The target is bacterial NADH-quinone oxidoreductase subunit C.

Target sequence: MTLTKDAILNVVKPICPEAGTYEHRNQLSILITREKLKEVARELRDNPETSFDMLIDITAIDWLKSDNRFEVVYFLYSNKHKSRLRLKVPVKEENPVCPTVTIIWESAAWYERETYDMYGIIFEGHPNLRRFYMPEDYVDKESGEPIYPLRKDYPLMGVPDTLPLPPYPEKYGDLK

Starting minibinder sequence: GREEAFRRFRRAVKRRFRAKLRYQFELVDEDEDVPEEEIERLAEFYVDKFEDQIRRGFDRYVRQ

Folding the sequences together gives this model.
């Protein structure tokens, strides 16, 4: 039995009344603040009305132009309810910190580390947050700043002009 | 050997780049169906561009 938006919001809204929703092609996303992430995540896992026992993956979107440049995305699944959910957490470039969810889903340890390595988002409380695919000393030689391969404003020197970058169309409402 | 282990690691990293790129298209423009060959080409571009760094990371890891 697939969960409705209202069933999920009944669990989320008491914790995060500011939560937003977005739905497209039958894919529901819930937008929450990072300060509410751990409590929302724990309740979504533990409440029998939602029972999101599986974390499928974690990624981030780099909106570049937004006041909240990064958006961490958690792909959740409920085995009990045969339902998917995207949990989205906006994060600012000047303080790119998000609470770890490794205490809720152990699989998060690898996905958070990967997201840190690719985007430079720090998962506060992670038991061993370090670069994964890139060497720890991968920095820009002039600035000394770490290089994160999937950030949109870090151009890939030597890229052929004919190789397209992934499209980043402005999403409705991503600028306030 | 070690070179074969690196090639397996590189393939695994490429699969993760493919997933990340696919998510980016799906999450940003949910109406657009991106050809799998485009995702594959972009993933190969990223692992090829960063191969030296990926190898340095792999080499440090296996030395532990």
């Amino acid at each position: 039995m697939t969960l409705t938006k209202d069933a999920i919001l009944n669990v989320v809204k008491p914790i995060c009344p500011e939560a937003g929703t977005y739905e497209h092609r039958n894919q529901l996303s819930i937008l929450i603040t990072r300060e509410k992430l751990k409590e929302v995540a724990r309740e979504l896992r533990d409440n029998p009305e939602t029972s999101f026992d599986m974390l499928i993956d974690i990624t981030a979107i780099d909106w570049l132009k937004s006041d909240n440049r990064f958006e961490v995305v958690y792909f959740l699944y409920s085995n009990k309810h045969k339902s998917r959910l995207r949990l989205k957490v906006p994060v600012k470039e000047e303080n790119p910190v998000c609470p770890t969810v490794t205490i809720i889903w152990e699989s998060a340890a690898w996905y958070e580390r990967e997201t840190y390595d690719m985007y430079g988002i720090i998962f506060e409380g992670h038991p061993n947050l370090r670069r994964f695919y890139m060497p720890e000393d991968y920095v820009d030689k002039e600035s000394g700043e770490p290089i994160y391969p999937l950030r949109k404003d870090y151009p890939l020197m030597g890229v052929p002009d004919t190789l397209p970058l992934p499209p980043y169309p402005e999403k409705y409402g991503d600028l306030k | 050997g070690r070179e074969e282990a690196f090639r397996r690691f590189r393939r695994a990293v490429k699969r993760r780049f493919r997933a990340k790129l696919r998510y980016q298209f799906e999450l940003v423009d949910e109406d657009e169906d991106v050809p799998e060959e485009e995702i594959e080409r972009l993933a190969e571009f990223y692992v090829d561009k960063f191969e030296d760094q990926i190898r340095r990371g792999f080499d440090r890891y296996v030395r532990q």

All structures and binding outcomes described here are computed predictions, not laboratory measurements.

## Trial 1: L27F+R41A

The binder's Leu27, in helix 1, rests against target Ile61, Val73, Phe75 and Arg86, while its Arg41, in helix 2, meets target Leu163. With L27F+R41A, predicted binding stays about level. Phe27 additionally reaches target Lys88, and Ala41 nearly lets go of Leu163, so the effects may be small or may cancel. The starting design remains the incumbent, the best design so far and the basis for the next trial.

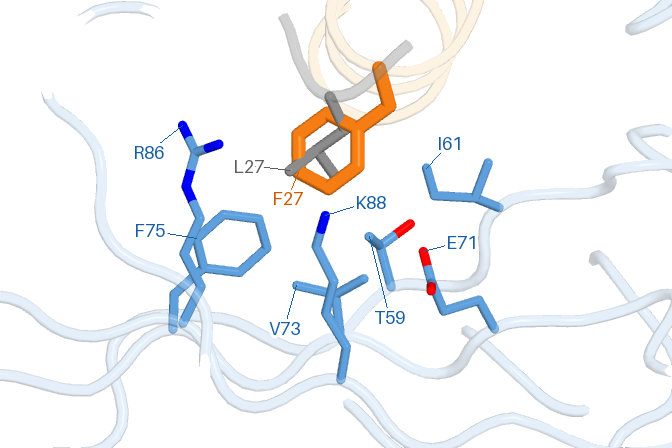
L27F, with the old side chain gray, the new one orange, and target residues including Ile61, Val73 and Phe75 blue. Dashes in these pictures mark polar contacts in a single prediction; the discussion ignores those that don't recur across predictions.

## Trial 2: F17L+K20S+D33N+R60M

Binder Phe17 touches target Met118 and Leu150, and binder Lys20 bonds to target Glu114 and the Ile58 backbone. The binder's Asp33 pairs with target Arg25, and its Arg60 grazes target Glu136 and Asp137. The mutant is predicted to grip far worse. It cannot be placed reliably, perhaps because serine is too short to replace the lysine's polar bonds.

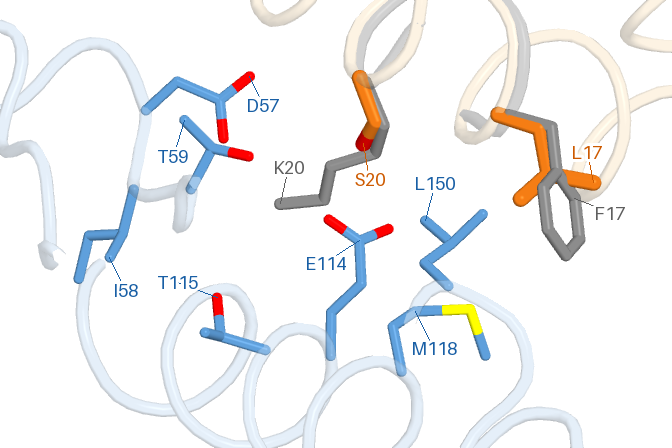
K20S+F17L overlaid on the earlier pose, near target Glu114 and Met118.

## Trial 3: Q24Y+E30P

Binder Gln24, in helix 1, lies against target Ile61. Glu30, in the binder's loop, touches target His24, bonds through its backbone to Arg25 and forms a salt bridge with Arg86. For predicted binding, Q24Y+E30P is beneficial, and it becomes the incumbent. Tyr24 leans on target Lys152 and hydrogen-bonds to it, while Pro30 gives up the salt bridge but adds target Tyr172. Either the tyrosine's reach or a stiffer loop could account for the gain.

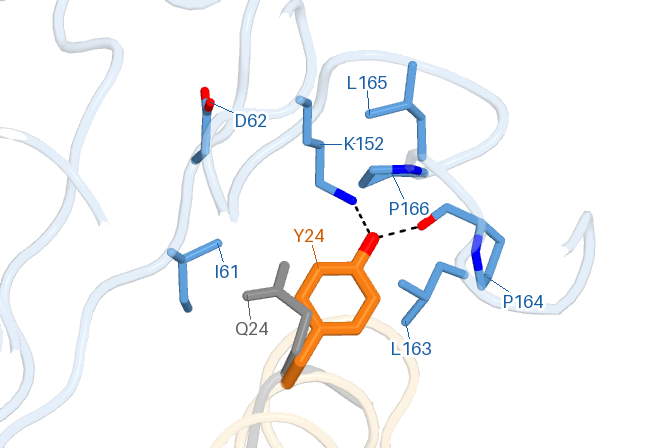
Q24Y beside target Ile61, Lys152 and Pro166.

## Trial 4: V13T+K20H

In binder helix 1, Val13 touches target Tyr133, and Lys20 pairs with target Glu114. Predicted binding after V13T+K20H is far worse than the incumbent's. Thr13 keeps its contact, but the binder shifts, and His20 meets target Thr59 and Leu150 without the lysine's polar bonds. Those lost bonds or the added polarity at position 13 may be responsible.

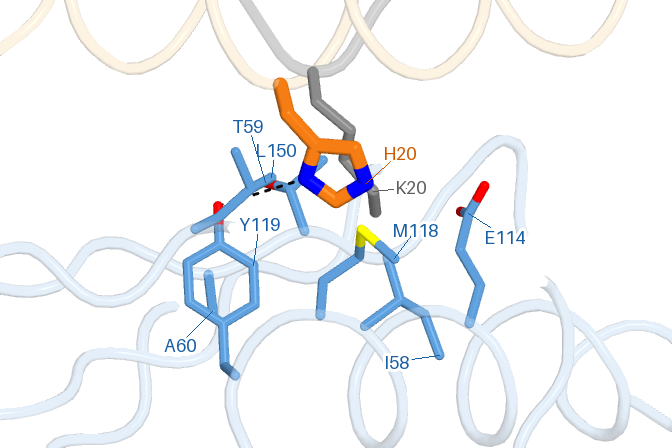
K20H among target Thr59, Glu114 and Leu150.

## Trial 5: L27V+V28W+Q53V+R60V

Binder Leu27 and Val28 together cover target Ile61, Trp63, Val73 and Arg86, while binder Gln53 and Arg60 adjoin target Pro135. With these mutations, modelled binding goes down. Val27 no longer reaches Val73 or Arg86, Trp28 moves to target Pro166 and Pro167, and binder Tyr23 loses its bond to target Asp57. Poorer seating of helix 1 plausibly outweighs the new contact between Val53 and target Met134.

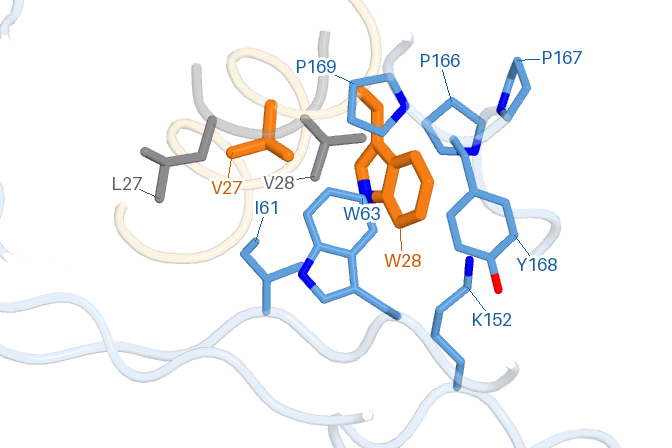
V28W+L27V near target Ile61, Trp63 and Pro166.

## Trial 6: F17Y+K20H+K49A+R60K

Binder Phe17 and Lys20 occupy the area around target Glu114, Met118 and Leu150. The binder's Lys49 brushes target Met157, and its Arg60 meets target Pro135. This variant is expected to hold the target far less well, and its placement is uncertain. One possible cause is the Tyr17 hydroxyl entering hydrophobic surroundings.

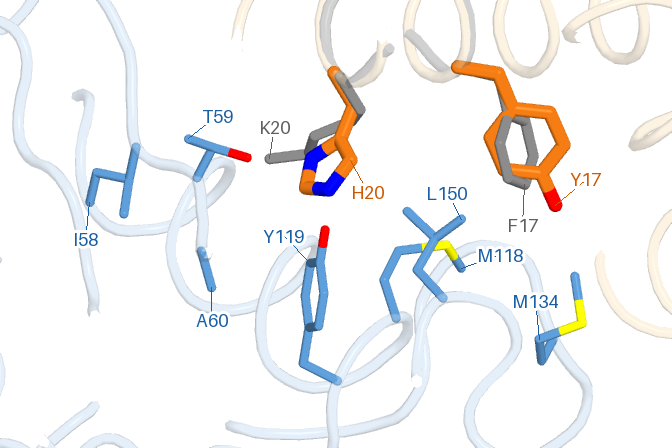
K20H+F17Y overlaid on the earlier pose, near target Thr59 and Met118.

## Trial 7: Y24Q+D31G+L42Q+Y46K

Binder Tyr24 bonds to target Lys152, and binder Asp31 to target His24 and Arg25. In helix 2, Leu42 and Tyr46 cover target Leu163 and Leu150, respectively. For computed binding, the combination is strongly detrimental. Gln24 bonds to the target's Asp62 backbone instead, and Gln42 and Lys46 still touch the leucines, which probably suit these polar replacements poorly.

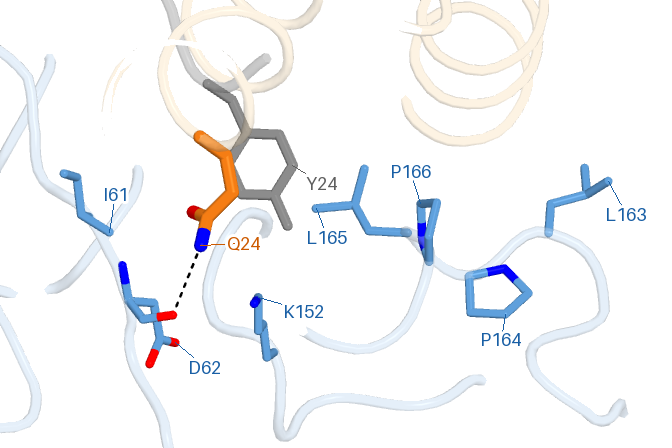
Y24Q beside target Ile61, Asp62 and Lys152.

## Trial 8: R16E+Y23V+F50Y+I54V

Binder Arg16 forms salt bridges with target Asp57 and Glu114, and binder Tyr23 also bonds to Asp57. The binder's Phe50 and Ile54 share target Met134. Predicted binding falls far below the incumbent's, with no dependable arrangement of the complex. Repulsion between Glu16 and the target's acidic residues is a likely contributor.

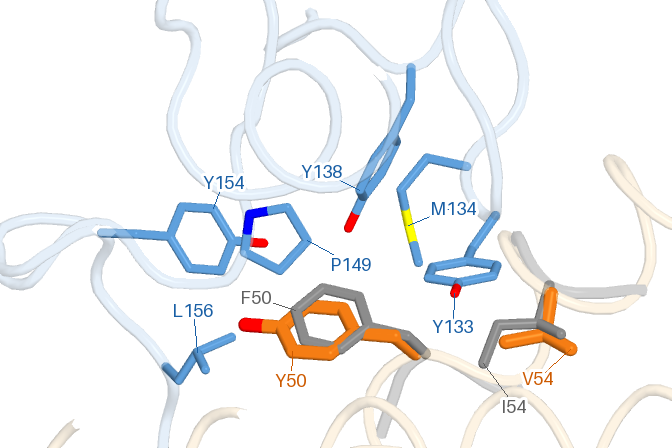
F50Y+I54V overlaid on the earlier pose, near target Met134 and Tyr138.

## Trial 9: L21M+L27P+R41K+F45I

Binder Leu21 has no stable partner, whereas Leu27 sits on target Ile61, Val73 and Arg86. The binder's Arg41 skims target Thr162, and its Phe45 covers target Val159 and Pro160. With these mutations, predicted binding drops sharply. Pro27 relocates toward target Tyr22 and Trp63, Ile45 retains only Pro160, and binder Tyr23 leaves target Asp57. Proline, lacking a backbone NH, may distort the end of helix 1.

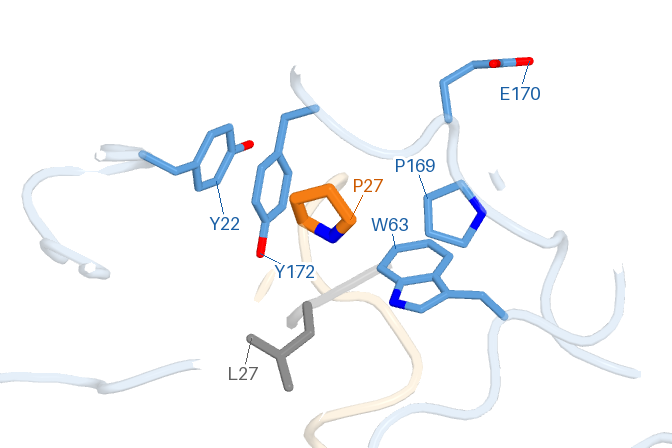
L27P near target Tyr22 and Trp63, with the old binder overlaid on the new pose.

## Trial 10: R16V+K20R+L27F+V28A

Binder Arg16 and Lys20 both pair with target Glu114, and binder Leu27 and Val28 both touch target Ile61. The modelled grip is far weaker, and no trustworthy pose emerges. Since Phe27 appears tolerated in trial 1, suspicion falls on the other mutations, especially the removal of Arg16.

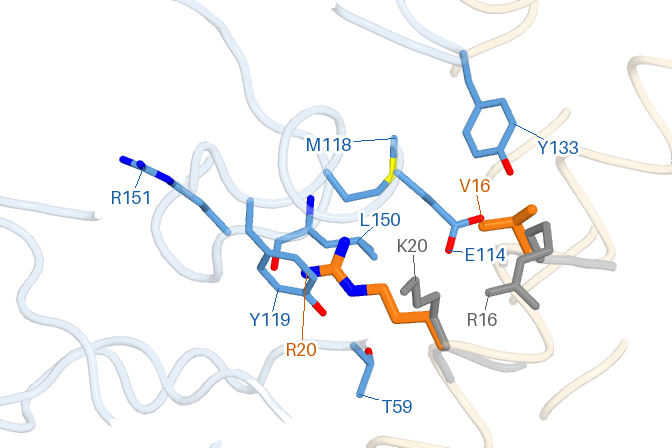
K20R+R16V overlaid on the earlier pose, near target Glu114 and Tyr133.

## Trial 11: L21W+D31T+E38K+I54A

Binder Leu21 and Glu38 hardly engage the target, but Asp31 bonds to target His24 and Arg25, and Ile54 touches target Met134. The set is predicted to be highly detrimental to binding. Trp21 gains target Leu150, and Lys38 bonds to the target's Pro164 backbone. However, Thr31 disengages, Ala54 leaves Met134, and binder Tyr24 loses its bond to target Lys152. Together, these losses seem to outweigh the additions.

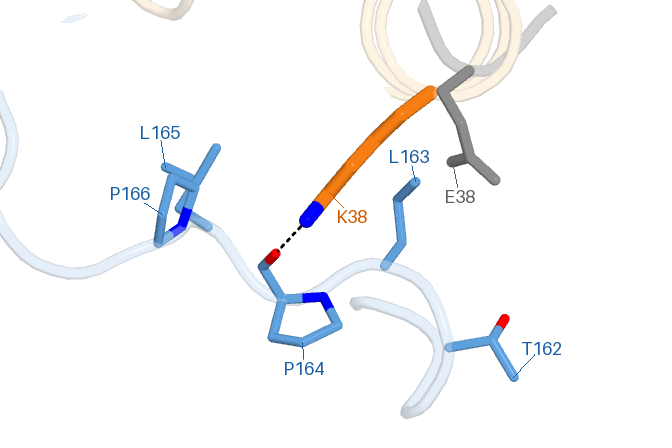
E38K beside target Leu163 and Pro164.

## Trial 12: R16H+L42Q+K49M+R56I

Binder Arg16 pairs with target Asp57 and Glu114, and binder Arg56 with target Asp137. The binder's Leu42 meets target Leu163, and its Lys49 grazes target Met157. Expected binding is far poorer than the incumbent's. The new contacts cannot be assigned, but removing both arginines from acidic partners is a plausible cause.

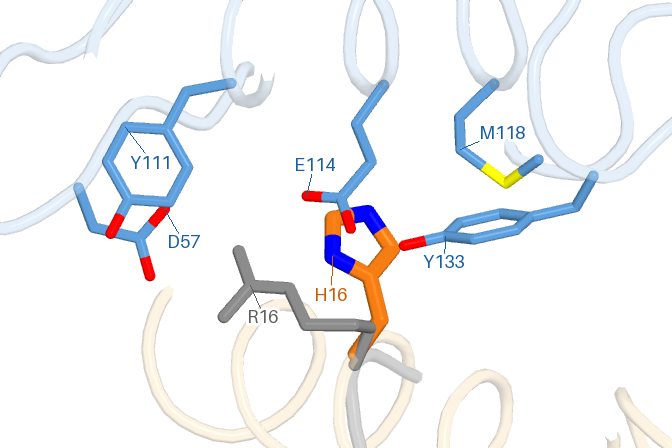
R16H overlaid on the earlier pose, near target Asp57 and Glu114.

## Trial 13: V13T+L42Q

Binder Val13 and Leu42 make hydrophobic contact with target Tyr133 and Leu163, respectively. With V13T+L42Q, computed binding goes down steeply. Thr13 stays on Tyr133, but Gln42 detaches and binder Ile54 loses target Met134. Every variant carrying either mutation has fared badly, suggesting a preference for nonpolar side chains, although neither is tested alone.

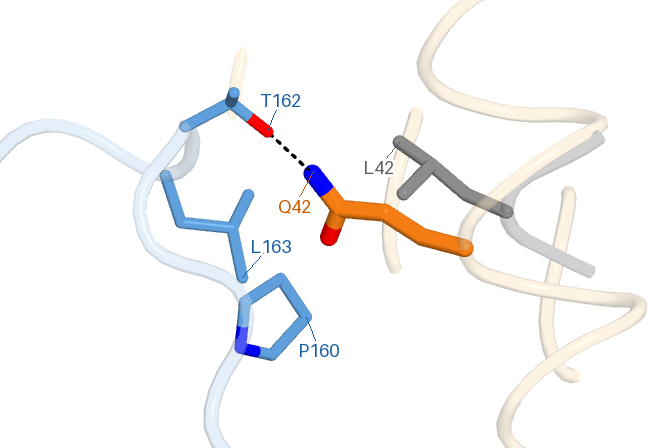
L42Q near target Pro160, Thr162 and Leu163.

## Trial 14: K20N+F50W

Binder Lys20 bonds to target Ile58 and Glu114, while binder Phe50 nestles among target Met134, Tyr138, Pro149 and Tyr154. With K20N+F50W, the binder is predicted to grip far worse, and its position is unresolved. Asparagine may fall short of Glu114, or tryptophan may overfill the phenylalanine's site.

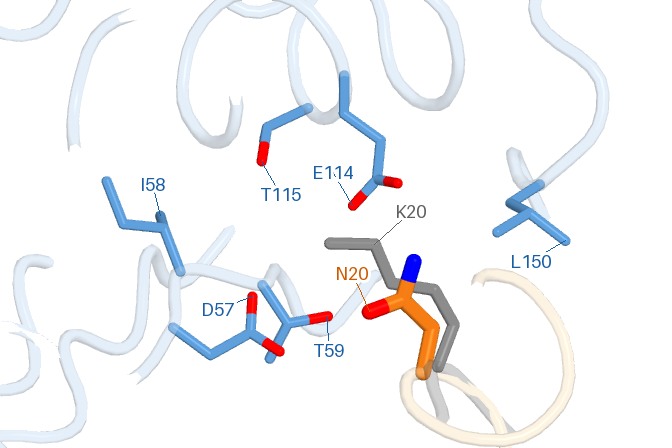
K20N overlaid on the earlier pose, near target Ile58 and Glu114.

## Trial 15: F17W+R60K

Binder Phe17 lies against target Met118 and Leu150, and binder Arg60 against target Pro135. For modelled binding, F17W+R60K is severely detrimental. The binder shifts: Trp17 keeps only Met118, Lys60 just reaches target Glu136, and Ile54 parts from target Met134. The larger ring may be levering the helices out of place.

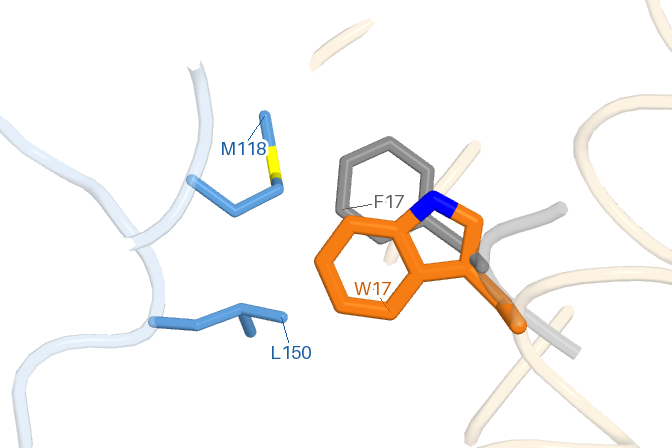
F17W beside target Met118 and Leu150.

## Trial 16: K20H+Y23E+D31L+F50Y

Binder Lys20, Tyr23 and Asp31 bond to target Glu114, Asp57 and Arg25, respectively, and binder Phe50 fills the site around target Met134. Binding is computed to be far worse than the incumbent's, without a settled pose. Glu23 may be repelled by Asp57, and the Tyr50 hydroxyl may fit poorly.

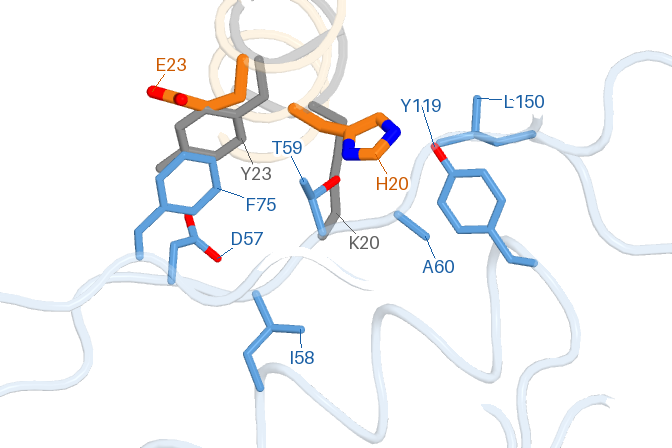
K20H+Y23E overlaid on the earlier pose, near target Asp57 and Thr59.

## Trial 17: K20H+V28T+D31G+G57S

Binder Lys20 pairs with target Glu114, Val28 touches target Ile61 and Trp63, and Asp31 bonds to target His24 and Arg25. Gly57, in binder helix 2, only skirts target Tyr133 and Pro135. With these mutations, predicted binding goes up, and the variant becomes the incumbent.

Ser57 hydrogen-bonds to the backbone of target Tyr133 and Met134, and His20 to target Thr59 and Glu114. Thr28 keeps Trp63, while the binder's loop largely releases His24. The serine may anchor helix 2, but no mutation can be credited alone. K20H also appears in much poorer variants, so its value probably depends on the accompanying mutations.

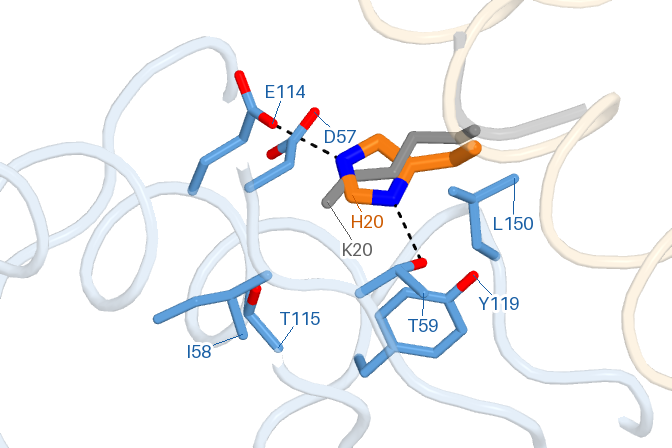
K20H beside target Thr59, Glu114 and Leu150.

## Trial 18: R16N+Y23T+T28Y+R56Y

Binder Arg16 and Tyr23 both bond to target Asp57, Thr28 touches target Trp63, and Arg56 pairs with target Asp137. This binder's predicted grip is far worse than the new incumbent's. It has no reliable placement, probably because neutral replacements cannot reproduce the arginines' salt bridges.

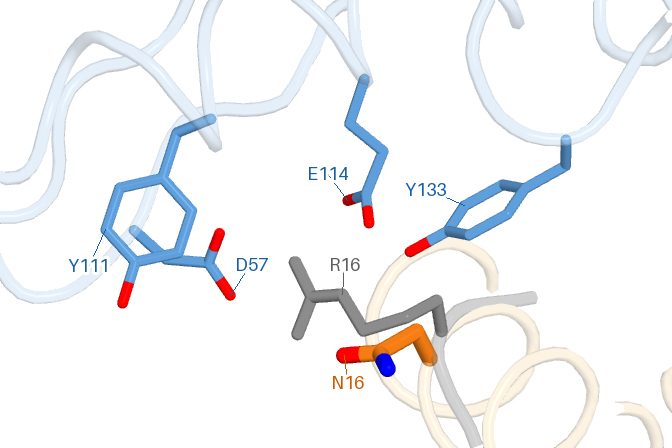
R16N overlaid on the earlier pose, near target Asp57 and Glu114.

## The final design and the target's preferences

The best design comes from trial 17. It carries K20H+Q24Y+V28T+E30P+D31G+G57S and is predicted to bind far better than the start, with a confidently modelled interface.

Final sequence: GREEAFRRFRRAVKRRFRAHLRYYFELTDPGEDVPEEEIERLAEFYVDKFEDQIRRSFDRYVRQ

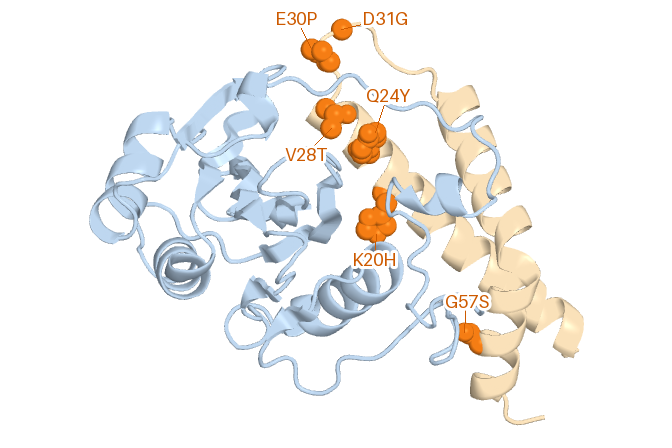
The final complex, with the target pale blue, the binder pale orange and side chains differing from the start as orange spheres.

Because mutations always come in groups, preferences at individual positions remain inferences. At the target's acidic Asp57 and Glu114, the predictions favor binder Arg16, Tyr23 and a hydrogen-bond donor at position 20, either lysine or a suitably placed histidine. They also favor binder Tyr24 against target Lys152, Arg56 against target Asp137, and Ser57 against the target backbone.

Around these polar anchors, the predictions favor closely fitting hydrophobic side chains on the binder: Val13, Phe17, Leu42, Phe50, Ile54, and leucine or phenylalanine at position 27. The loop's bonds from position 31 appear dispensable. The changes to avoid are acidic residues at binder positions 16 and 23, polar ones at 13 and 42, larger or hydroxylated rings at 17 and 50, and proline within helix 1.